Biochemist: The target is the group II intron-encoded protein LtrA from Photobacterium damsela subsp. piscicida.

Target sequence: MTSTSLMEQICSSTNLNQALRRVKKNKGCAGVDKLDINATISQLRQASNGKLLRQSLLDGSYQPQPVLGVEIPKPSGGARQLGIPTVLDRIVQQAITSTLSVKVDLYWRPV

Starting minibinder: DSDYEKIAQILANFVRDTGYLSKELLRAFVQAVGKEDAAKYLLREADIAEKEGDLFAARKFREMAEEISQ

Predicted structure:
């Protein structure tokens, strides 16, 4: 049983690498940031970028980037882009999904 | 301090800013917090979005709440 917080589990190296592998397997196209999976991985492996992602996940402040697609103005200002999420956003969603799924299935964990 | 509240905030940001949340993620969140609590959160976010005039986000949150209530 781990004493690590749920947010720390989400941003752990093991969990993020698993999420990367799942997104890479699907070979999704780049989003609005024009970074494909390999470029996104290279950026995340730079220490400052990995730290920024980890910090934003730990404090719950992560802001997704607009997706490639149709833009819709938001009443609060800025734009919403519908369509293909960035690779980073897909990795983040996968990392959260994997962590929550493990919590639900704790009885069957190999030990 | 609730890690589920931080997760819910990130999910709401995805809906508001991109209109996209994977169905697998929504299902995992519902399994983690329960249908009743997840639906209450989604409907609260829908009401906030509607008061702000963001009818797109309000519709998305309500669709998600309806889907998990079946």
């Amino acid at each position: 049983m781990t004493s690590t917080s749920l947010m720390e589990q989400i941003c752990s190296s093991t969990n993020l690498n698993q999420a990367l592998r799942r997104v890479k397997k699907n070979k999704g196209c780049a989003g609005v940031d024009k970074l494909d999976i390999n470029a996104t991985i290279s950026q995340l492996r730079q220490a400052s970028n990995g730290k920024l992602l980890r910090q934003s996940l730990l404090d719950g402040s992560y802001q997704p980037q607009p997706v490639l697609g149709v833009e819709i103005p938001k009443p609060s200002g800025g734009a919403r882009q519908l369509g293909i999420p960035t690779v980073l956003d897909r990795i983040v969603q996968q990392a959260i999904t994997s962590t929550l799924s493990v919590k639900v299935d704790l009885y069957w964990r190999p030990v | 301090d609730s890690d589920y509240e931080k997760i819910a905030q990130i999910l709401a940001n995805f809906v508001r800013d991109t209109g996209y949340l994977s169905k697998e993620l929504l299902r995992a969140f519902v399994q983690a917090v329960g249908k009743e609590d997840a639906a209450k959160y989604l409907l609260r976010e829908a009401d906030i979005a509607e008061k702000e005039g963001d009818l797109f986000a309000a519709r998305k949150f309500r669709e998600m709440a309806e889907e998990i209530s079946q």

Structural biologist: All structures and binding effects here are computed predictions, not measurements.

Biochemist: What does D3F+Y4W do to the binder?

Structural biologist: It is predicted to weaken binding. Both new rings reach target L100, but position 3 loses its hydrogen bond to the target's L6 backbone, and binder I7 loses target L6, I10 and L100. The added bulk may crowd helix 1.

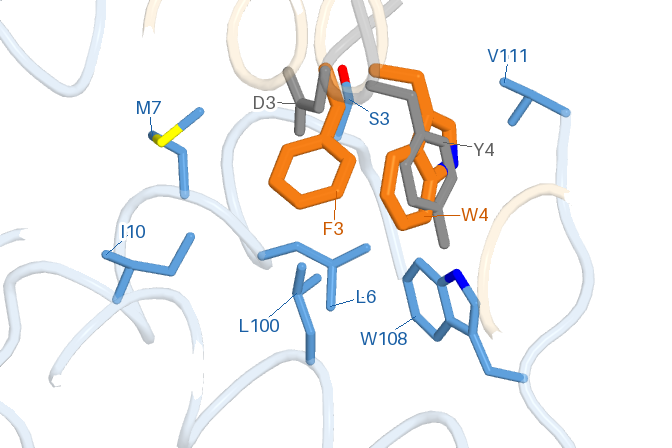
D3F+Y4W near target L6, M7, L100 and W108, with old side chains gray, new ones orange and target residues blue. The close-ups each come from a single predicted structure, whose polar contacts are dashed; the text follows the consensus of the predictions, so the two can differ.

Biochemist: And F14W+L21Y, again on the starting design?

Structural biologist: That candidate falls far behind in the prediction. Binder F14 normally nestles among target Y62, P64, D89, V92 and Q93, while binder L21 only grazes Q93. Tryptophan may be too large, but the model cannot place this candidate reliably.

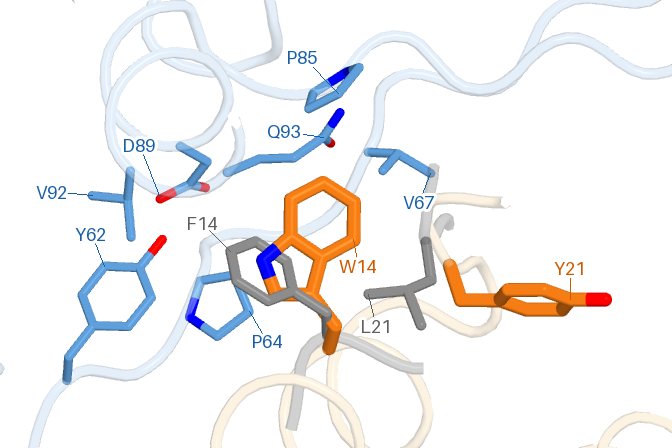
F14W+L21Y with target Y62, P64, V92 and Q93.

Biochemist: What about A32Q+F56Y?

Structural biologist: It comes out about level and isn't kept. Binder Q32, in helix 2, gains a hydrogen bond to the target's L100 backbone, while position 56, in helix 4, keeps target R80 and L82 but loses I72.

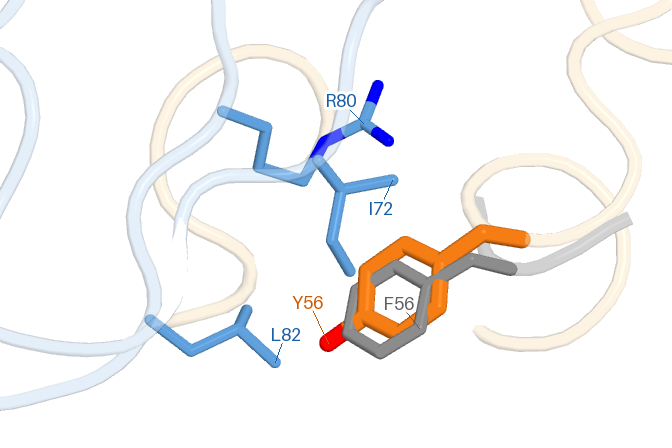
F56Y beside target I72, R80 and L82.

Biochemist: How does K6E+F56L fare?

Structural biologist: It underperforms badly in silico. Binder K6 lies against target M7, D59 and G60, whereas glutamate only brushes M7, perhaps repelled by D59. Leucine also loses the target contacts of binder F56, so either mutation could be responsible.

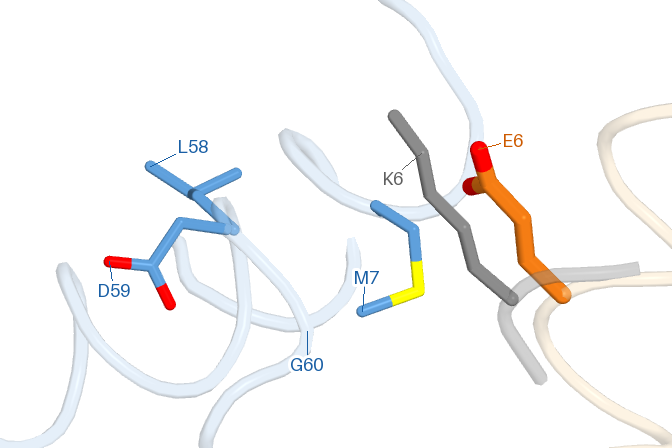
K6E beside target M7, D59 and G60.

Biochemist: What happens with N13V+R16N?

Structural biologist: It is much less likely to bind, by the model. Valine touches target P64 but cannot reproduce asparagine's hydrogen bond to the target's Y62 backbone. Position 16 also loses its backbone hydrogen bond to target R80. Both losses may contribute.

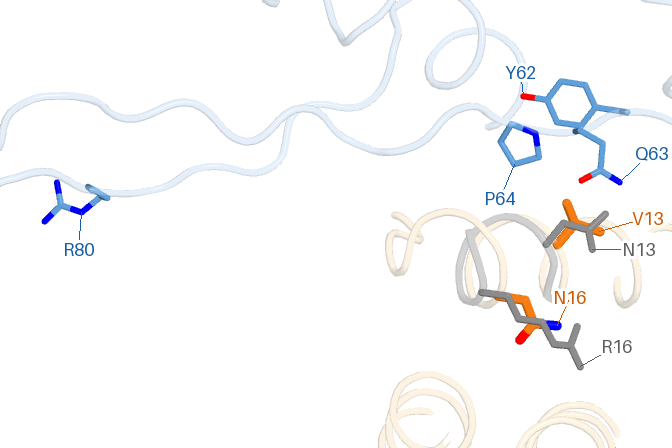
N13V+R16N with target Y62, Q63, P64 and R80.

Biochemist: And D1S+S22T?

Structural biologist: It outperforms the start in silico and becomes the best design so far. The contacts don't explain why. Position 1 has no lasting target partner, loop position 22 keeps its backbone hydrogen bond to target Q93, and binder F56 loses target I72.

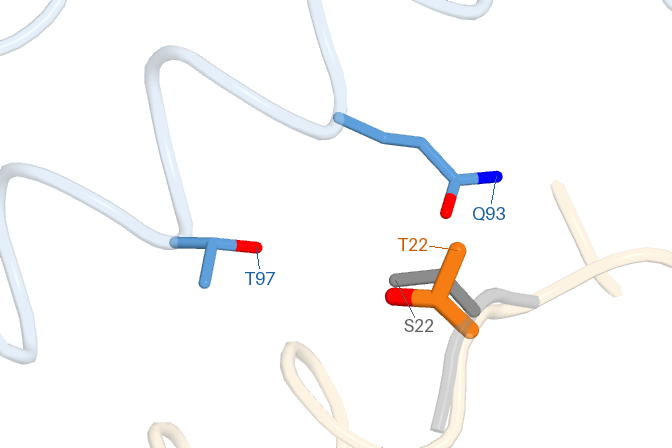
S22T near target Q93 and T97.

Biochemist: With those carried forward, what does F14E+F29Q do?

Structural biologist: It is predicted to weaken binding sharply, leaving no trustworthy placement. Binder F29 only skims target L100, whereas binder F14 is well surrounded. A carboxylate there would plausibly be unwelcome beside target V92 and D89, though the pair doesn't isolate that effect.

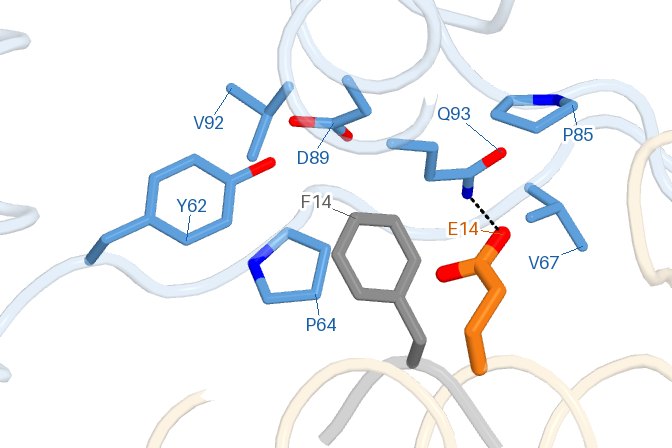
F14E with target Y62, P64, D89 and V92.

Biochemist: What about F14V+Y20Q?

Structural biologist: It comes out far behind in the prediction, with its position on the target uncertain. Besides the ring at 14, the binder gives up a loop tyrosine resting on target P85 and Q93. The smaller replacements probably cover these surfaces poorly.

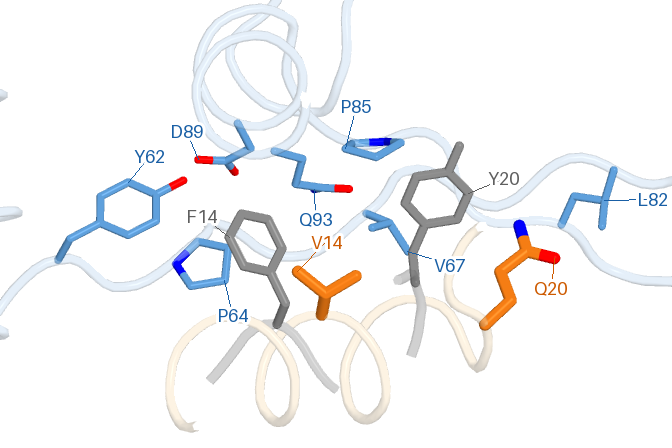
F14V+Y20Q with target Y62, P64, P85 and Q93.

Biochemist: How does K6E+A28S compare?

Structural biologist: By the model, it is far less likely to bind. Glutamate may again repel target D59, and serine puts a hydroxyl where alanine meets the target's hydrophobic L100. Without a dependable structure, both explanations are tentative.

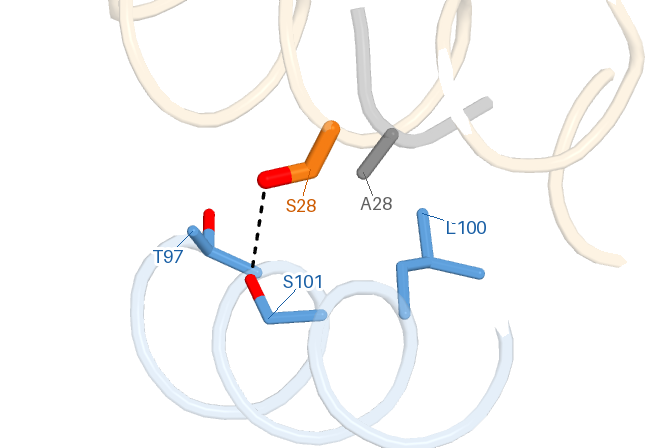
A28S near target T97, L100 and S101.

Biochemist: What comes of D17N+E24S?

Structural biologist: It is predicted to strengthen binding and is now the best design so far. Binder D17 simply rests against target P64, while asparagine adds hydrogen bonds to target Q63 and the P64 backbone. Its amide can donate hydrogen bonds, unlike a carboxylate, which may explain the gain even as binder Y20 loses contacts. Position 24 grazes target T97 either way, but could contribute too.

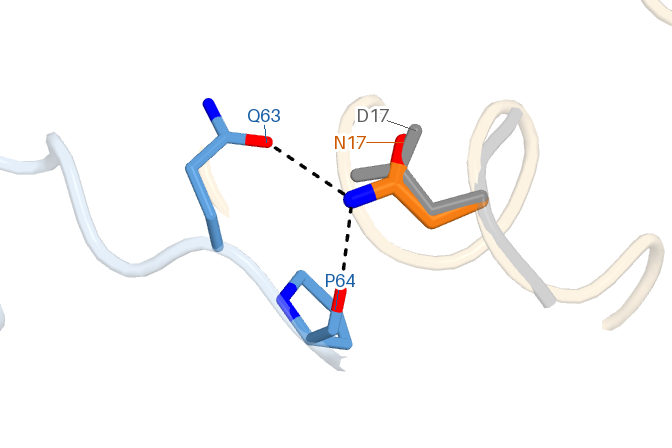
D17N beside target Q63 and P64.

Biochemist: Building on that, what about L21Y+T22H?

Structural biologist: It underperforms in silico. The tyrosine finds no stable partner, and histidine touches target Q93 without the former backbone hydrogen bond. Binder L25 also loses target Q93 and T97, suggesting that the altered loop disturbs helix 2.

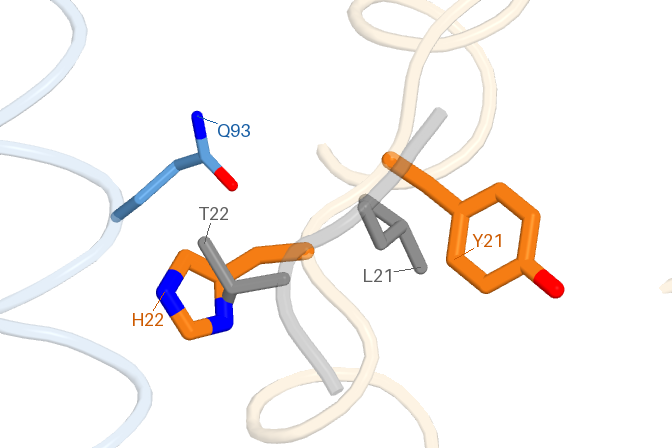
L21Y+T22H around target Q93.

Biochemist: And K6T+Q31E?

Structural biologist: Predicted binding is essentially unchanged, so neither is kept. Threonine retains target M7 but not D59 or G60, position 31 loosens from target V104, and binder N13 gains a hydrogen bond to the target's G60 backbone. Lysine itself seems dispensable at position 6.

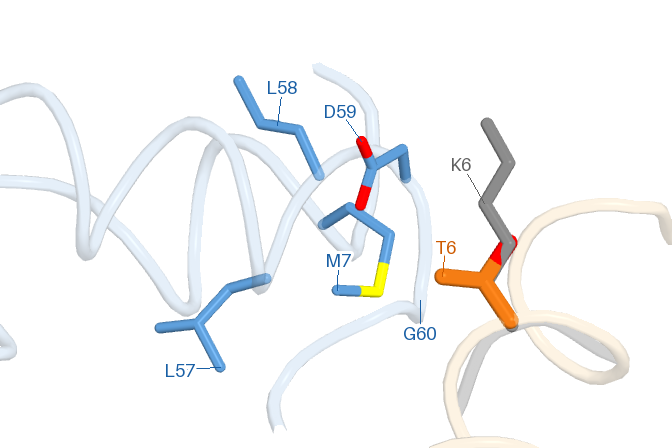
K6T near target M7, D59 and G60.

Biochemist: What does F14R+A32H do?

Structural biologist: It is predicted to weaken binding greatly. Arginine leaves the phenylalanine's site for target P85, histidine meets target L100, and the binder shifts, separating its I7 from L100. The largely hydrophobic site apparently suits a charged side chain poorly, even with target D89 nearby.

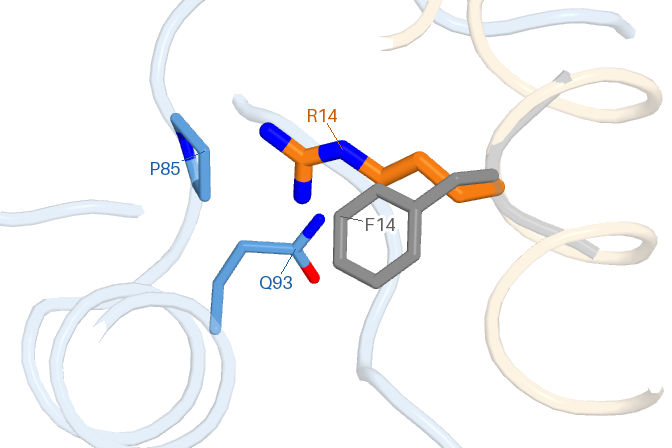
F14R near target P85 and Q93, with the old binder laid onto the new pose.

Biochemist: How about D3P+V33I?

Structural biologist: It performs about the same in silico and isn't adopted. Proline gives up the hydrogen bond to the target's L6 backbone, binder Y4 picks up target L100, and position 33 stays out of regular contact. That hydrogen bond therefore looks nonessential.

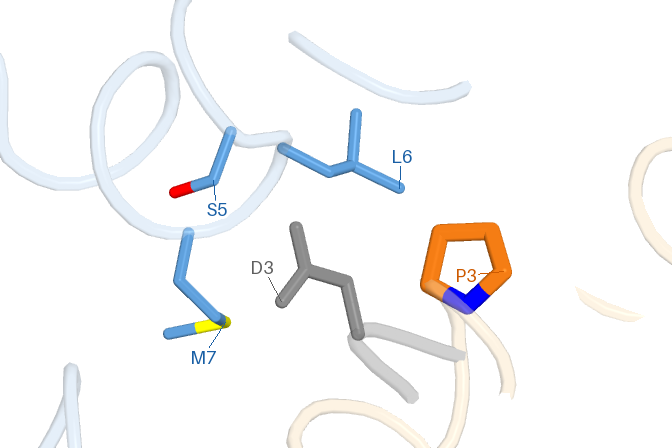
D3P beside target S5, L6 and M7.

Biochemist: And D3P+I7T?

Structural biologist: The prediction is again roughly level, so the best design so far stands. Proline loses the same bond, and threonine only skims target L6, M7, I10 and L100, where isoleucine sits snugly. New contacts from binder Y4, I10 and N13 may compensate.

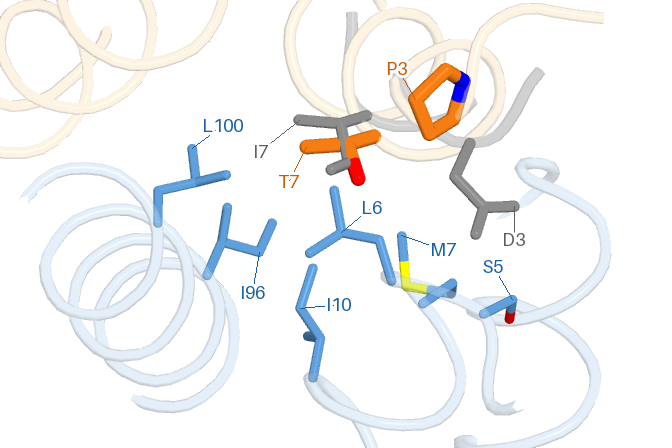
D3P+I7T with target L6, M7, I10 and L100.

Biochemist: What happens with Q9S+I68V?

Structural biologist: It is about as likely to bind, by the model, and isn't kept. Serine turns a glancing contact with target G60 into a hydrogen bond to its backbone, without evident benefit. Position 68 has no persistent target contact either way.

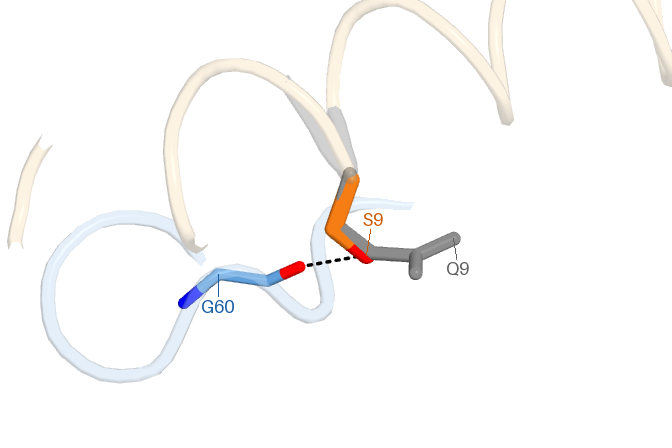
Q9S beside target G60.

Biochemist: Which design is best overall?

Structural biologist: The one carrying D1S+D17N+S22T+E24S. It comes out far ahead of the start in the prediction, with a confidently modelled interface.

Final sequence: SSDYEKIAQILANFVRNTGYLTKSLLRAFVQAVGKEDAAKYLLREADIAEKEGDLFAARKFREMAEEISQ

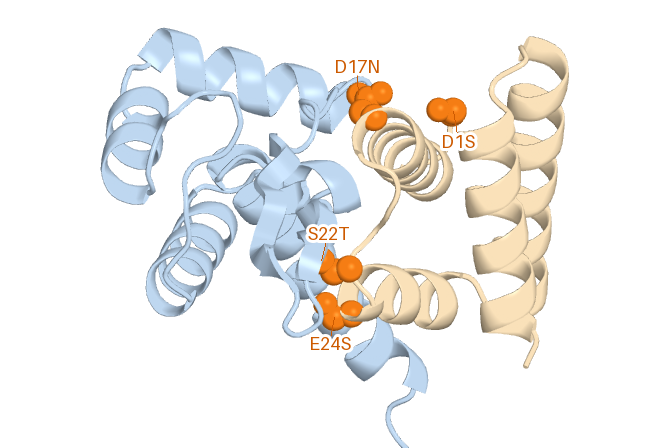
The final complex, with the target pale blue, the binder pale orange and side chains that differ from the start as orange spheres.

Biochemist: So what does this target want from a binder?

Structural biologist: The predictions favor hydrophobic packing from helices 1 and 2, edged with neutral hydrogen-bonding groups. Binder F14 looks central, against target Y62, P64 and V92. Every candidate making it larger, smaller or charged falls far behind, although each carries a second mutation. Binder I7, I10, L25, A28 and F29 extend the nonpolar surface, with some tolerance at position 7.

The favored polar residues are asparagines at 13 and 17, which bond to the target's Y62 to P64 loop, and threonine at 22, whose backbone bonds to target Q93. Extra hydrogen bonds from positions 9 and 32 bring no evident gain. With the same caution about paired mutations, the predictions argue against glutamate at 6, bulky rings at both 3 and 4, and aromatic replacements in the loop at 21 and 22.